Engineer: The target is a bacterial two-component system response regulator, possibly just one domain of it.

Its sequence is: MDIKRSLLIIDDEPSITKILEHFLKKDFNVIIKSDGSEGMLWLEEGNHADLIIADLHMPNLSGKEFLKVTKASNLYSEIPIIILSGSDESSERIQCLNLGADDFMVKPFNPMEVHAKINAILRRAKRYS

The starting binder is a nanobody: QLQLVETGGGLVKPGGSLRLSCVVSGFTDILSSFAWVRQAPGKELEWVSDIIPLIDLTYYADSVKGRFTISTDNAKNTLYLQMSSLKPEDTAVYYCARGYAMYRHEYDYWGQGTQVTVSS

Structure prediction before any mutation:
């Protein structure tokens, strides 16, 4: 049993990341990165994430590119990923889910709903690990 | 019903200082943001600064960075704008406004404004 599960949150907007951290830090170790390349580097450095929350539109490595790279990796493909987006275009949501995202959520969001979705995803993963 | 009342405006010489206050009464959401927005005579509204009190995250327009400081006093339900090194260009009616943390520069409640005049 670990002390706290770790969440990697990748978003370049401080209001989003700090709000998520505020509501999630009680139950999780929260790691914040400002773009997909920094998020990928953090994983490649051997750091562990139990779940990733990634903005869809990020500089330097987009959320779709991040999904493709992580889900193609033997090391990272099993990490659940929630995509956050400021746009609710149906085609973007479908593409992210087909690329392997475990959920897609639109900004603005209720932070307690995000917390509940994280727990639901991790609960399914935990009972088989 | 949320109400915002600004005070603290007045006439000040260039280089001087003023502190504006905005008393917030009524319901506020924990994810509220608060802002100072100003309007110089004959000009458009110009965003000055905002704060998300829950996480003490502040933002400033380039024109006021280093000279103005936004803050809150939760015990008094009061938003402040500390203005220093004032310039004639800062002459405006200053409004406080309420928004939501994830919708920057979108405000649903406004005060009536307080006049700041920077003149010799």

Where do they meet?

Analyst: The target's site combines helical residues P14, S15, I16, K18, I19, H22, F23 and P111 with loop residues E13, K107, P108 and F109. Numbering is sequential along each chain, not by an antibody scheme. All structures and binding outcomes here are computed predictions, not assay measurements.

Engineer: Each step is compared with the best design so far, the baseline. What does L54T in the binder's CDR2 do?

Analyst: Predicted binding is reduced. L54 rests against the target's H22 and F23, and the threonine variant cannot be placed reliably. A short, polar side chain probably covers those rings less well.

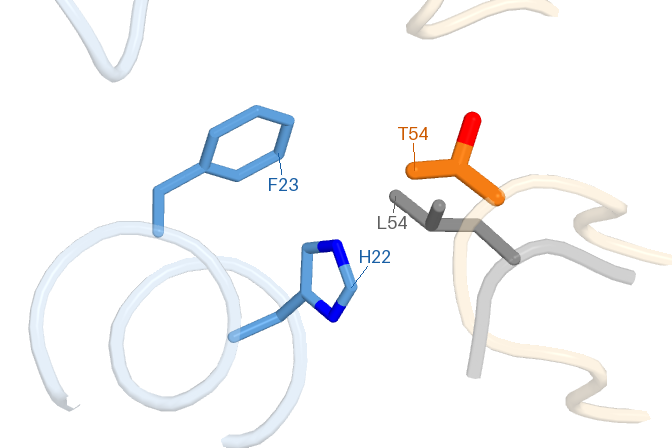
L54T beside target H22 and F23, with the old side chain gray, the new one orange and target residues blue. These views use one predicted model apiece and draw its polar contacts as dashes; only those that persist from model to model count as bonds in the text.

Engineer: And T28I, in CDR1?

Analyst: It is predicted to be neutral. Neither side chain keeps steady contact with the target, so the added hydrophobic surface seems to have nothing to meet. T28 stays.

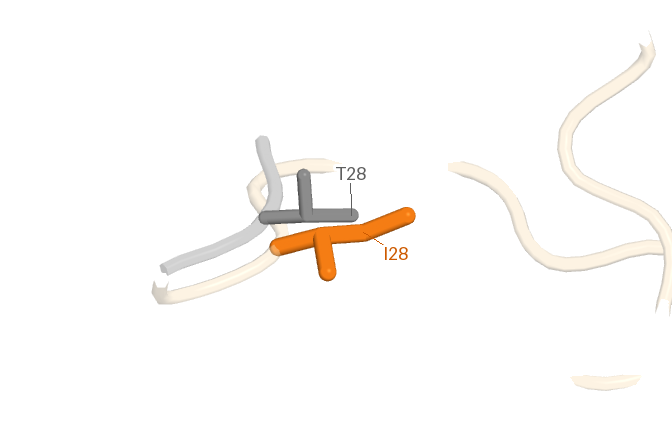
T28I, with no target residue near enough to draw.

Engineer: What about L57V, in CDR2?

Analyst: Predicted affinity is lower. L57 lies across target P14, S15 and K18. The valine variant has no dependable modelled position, but its shorter side chain may fail to span that stretch of helix.

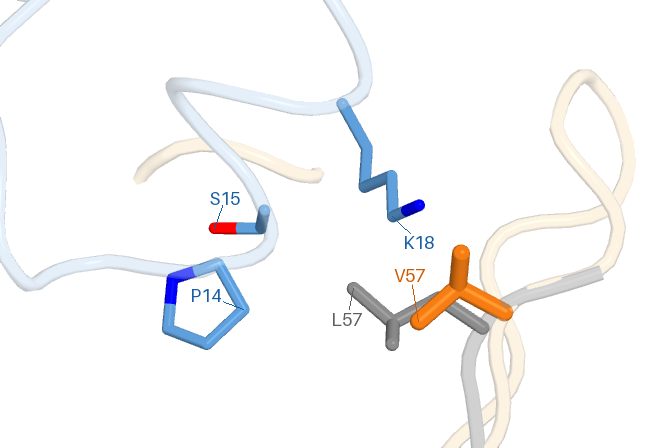
L57V with target P14, S15 and K18.

Engineer: Suppose I52L in CDR2 comes with M102V and Y103A in CDR3.

Analyst: That design is less likely to bind, by the model. In the baseline, I52 meets target S15, M102 sits among target I16, I19, P108 and F109, and Y103 leans on P108. The variant's placement is uncertain. Shrinking the CDR3 side chains plausibly leaves gaps, though no single edit can be blamed.

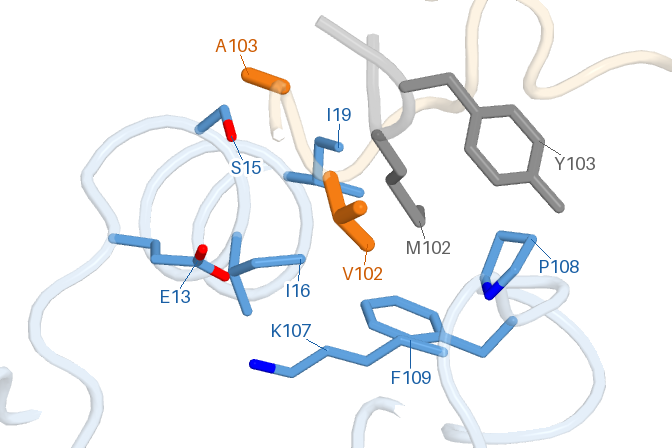
M102V and Y103A with target residues including I16, I19, P108 and F109.

Engineer: How does Y100H in CDR3 fare?

Analyst: It is predicted to be beneficial, and H100 enters the baseline. The tyrosine has no steady target contact, whereas histidine settles against target P108. Aromatic rings often pair well with proline, and the smaller ring may fit here more easily.

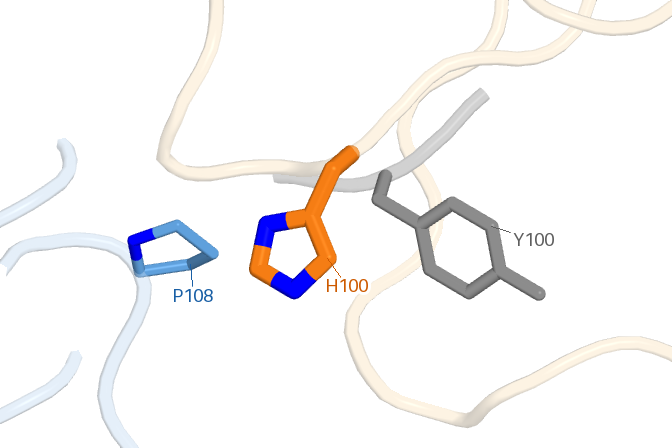
Y100H next to target P108.

Engineer: What happens with L31F, in CDR1?

Analyst: Predicted binding is reduced, so leucine stays. In this baseline L31 touches target I19 and P111. Phenylalanine keeps P111 but trades I19 for F23, while binder Y59 gains a hydrogen bond to the target's S15 backbone. The flat ring may suit this hydrophobic patch less well than a branched chain.

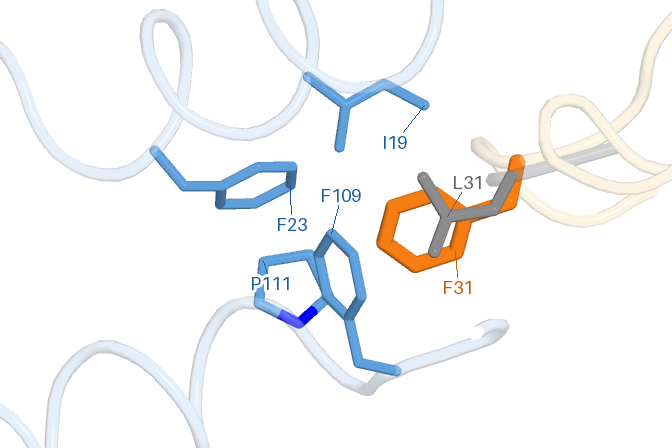
L31F among target I19, F23, F109 and P111.

Engineer: And L54I together with M102L?

Analyst: Predicted affinity is far lower. L54 normally covers target H22 and F23, and M102 reaches target I16, I19, P108 and F109. The variant gives no trustworthy arrangement to inspect. Both edits preserve hydrophobicity, which suggests that shape matters at one or both positions.

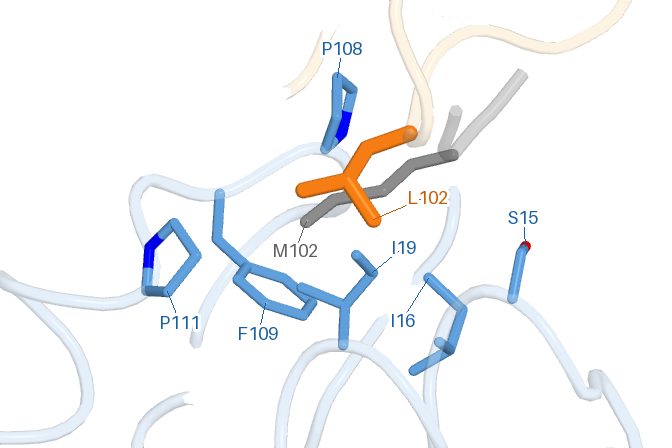
M102L with target S15, I16, I19, P108, F109 and P111.

Engineer: What does S33R do in CDR1?

Analyst: Predicted binding is improved, and R33 is carried forward. Serine makes no lasting contact, while the longer arginine just grazes target S15. So faint a contact does not explain the gain by itself.

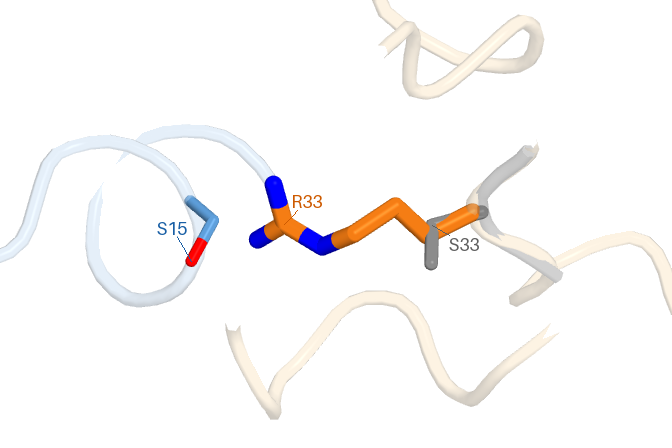
S33R near target S15.

Engineer: What about L31G?

Analyst: This edit is predicted to be strongly deleterious. L31 here nestles against target I19, F23 and P111, and with glycine the binder's position becomes unclear. Removing the side chain probably uncovers that hydrophobic patch, and it may loosen CDR1 too.

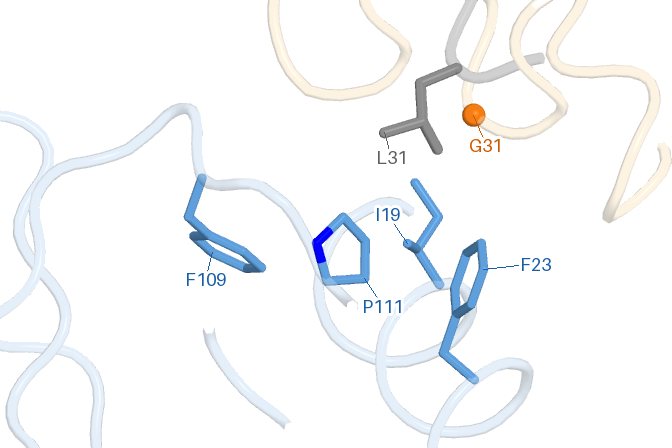
L31G with target I19, F23, F109 and P111.

Engineer: The next step combines L54K, I55V and Y103T. How does it compare?

Analyst: Predicted affinity is lower, and none is kept. K54 retains target H22 but loses F23. V55 keeps isoleucine's contacts with target K18 and H22 and adds I19. T103 only brushes target P108 and lacks the hydrogen bond that Y103 makes to the target's K107 backbone in this baseline. The losses at 54 and 103 look the likelier causes, though neither is isolated.

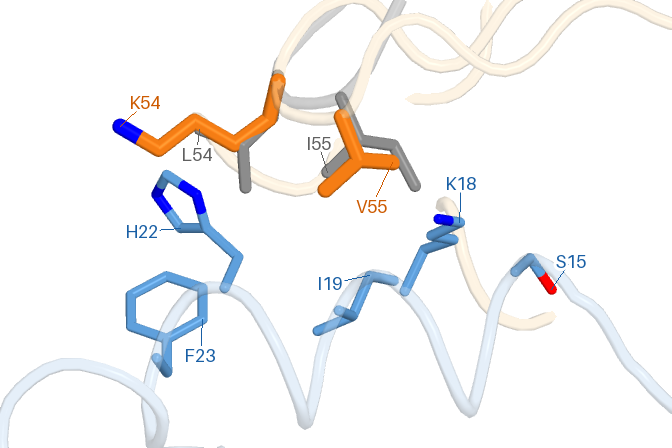
I55V and L54K with target S15, K18, I19, H22 and F23.

Engineer: And M102Q with Y103I?

Analyst: The pair is predicted to be beneficial, and both join the baseline. Q102 keeps methionine's contacts with target I16, P108 and F109, gives up I19, and hydrogen bonds to the F109 backbone. I103 still rests on P108, without tyrosine's bond to the K107 backbone. Glutamine has roughly methionine's reach, and its amide may repay those losses by satisfying a backbone polar group, but the credit belongs to the pair.

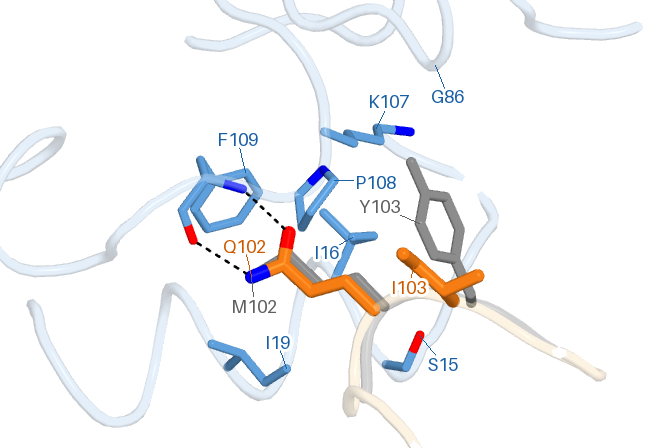
M102Q and Y103I with target residues including I16, I19, K107, P108 and F109.

Engineer: What comes of L31Q plus I55T?

Analyst: By the model, this variant is less likely to bind. Q31 holds target P111 but loses leucine's contacts with I19 and F23. T55 keeps target K18 and exchanges H22 for I19. Both edits put polar groups where hydrocarbon meets the target, which may be the cost.

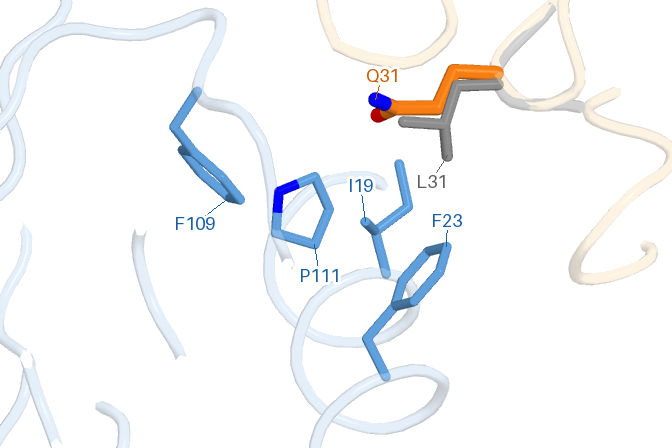
L31Q beside target I19, F23, F109 and P111.

Engineer: How about L31K with Y59W in CDR2?

Analyst: Predicted binding is greatly reduced. K31 likewise keeps only target P111. W59 lies against target S15 and lacks tyrosine's hydrogen bond to target E13, while binder L57 loses touch with S15. A charge beside the hydrophobic patch is probably unfavorable, although the bulky tryptophan may contribute.

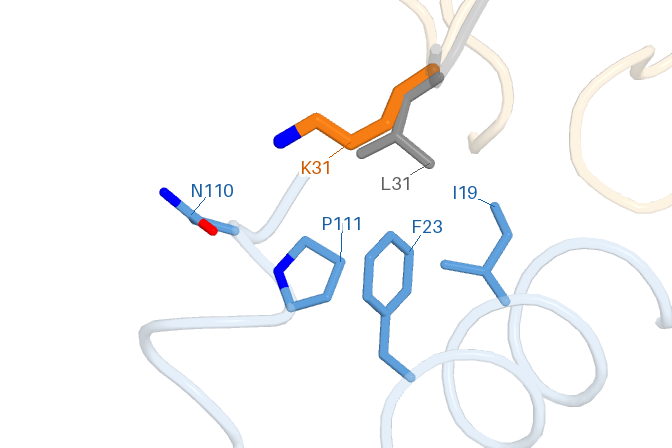
L31K with target I19, F23, N110 and P111.

Engineer: What if CDR2 takes I55V, L57Y and Y59R together?

Analyst: Predicted affinity is higher, making this the baseline. V55 preserves the contacts with target K18 and H22. L57 by now touches only target P14 and S15, and Y57 extends to K18 as well. R59 loses the hydrogen bond to target E13 and has no steady partner, but binder R104 gains a salt bridge with E13. Broader coverage of the helix and the new charge pair could both help, though the edits' shares cannot be separated.

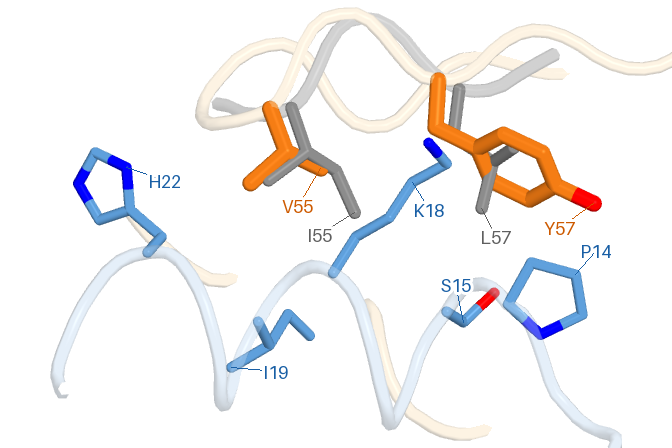
L57Y and I55V along target P14, S15, K18, I19 and H22.

Engineer: What does Q102L do alone?

Analyst: It is predicted to be deleterious. Leucine keeps target I16, P108 and F109 and adds I19, which binder V55 now touches too, but the hydrogen bond to the F109 backbone disappears. That bond, or glutamine's slimmer shape, seems worth more than the extra hydrophobic contact.

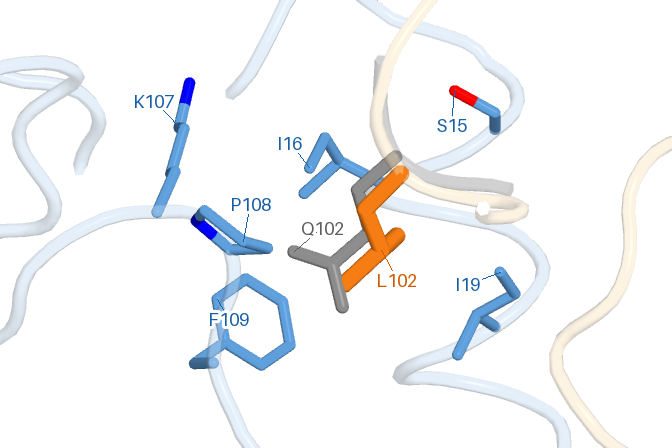
Q102L amid target S15, I16, I19, K107, P108 and F109.

Engineer: And R33N with Q102W?

Analyst: The model makes this design far less likely to bind. In the baseline, R33 now hydrogen bonds to target S15, and Q102 to the target's F109 backbone. The variant cannot be positioned with confidence. Asparagine may be too short and tryptophan too large, and either could account for the drop.

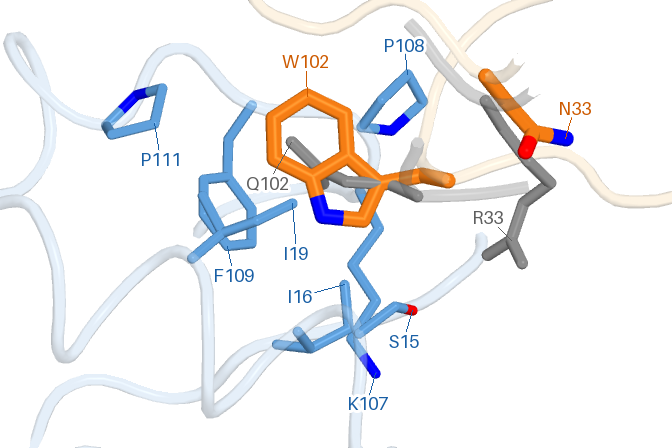
Q102W and R33N with target residues including S15, I16, P108 and F109.

Engineer: Which design ranks best overall?

Analyst: The one carrying S33R, I55V, L57Y, Y59R, Y100H, M102Q and Y103I. Its predicted binding is greatly improved over the start, and its interface is modelled with confidence.

Its sequence is: QLQLVETGGGLVKPGGSLRLSCVVSGFTDILSRFAWVRQAPGKELEWVSDIIPLVDYTRYADSVKGRFTISTDNAKNTLYLQMSSLKPEDTAVYYCARGHAQIRHEYDYWGQGTQVTVSS

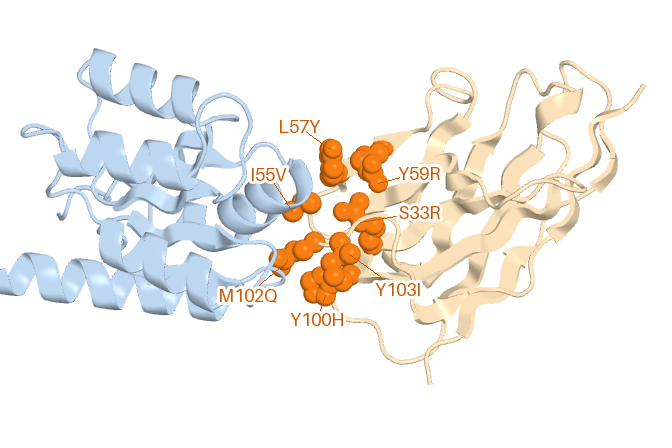
The whole final complex, with the target pale blue, the binder pale orange and side chains that differ from the start as orange spheres.

Engineer: So what does this target want from a binder?

Analyst: The predictions favor leucine at binder position 31, against target I19, F23 and P111, and at 54, against target H22 and F23. Along the same helix, they favor a design with I52 on target S15, a compact hydrophobic residue at 55 by target K18 and H22, and tyrosine at 57 spanning target P14, S15 and K18. Support for V55 and Y57 comes only from combined edits.

At the target's P108 loop, they favor histidine at binder 100, a hydrophobic side chain at 103, and glutamine at 102, which fits against its neighbors while bonding to the F109 backbone. Binder R33 and R104 supply long polar links to target S15 and E13, respectively.

They disfavor glycine or phenylalanine at 31, threonine at 54, valine at 57 and leucine at 102. Combined edits also caution against polar or charged residues at 31 and tryptophan at 102. In these models hydrophobicity alone is not enough: a side chain also needs the reach and shape that suit its part of the site.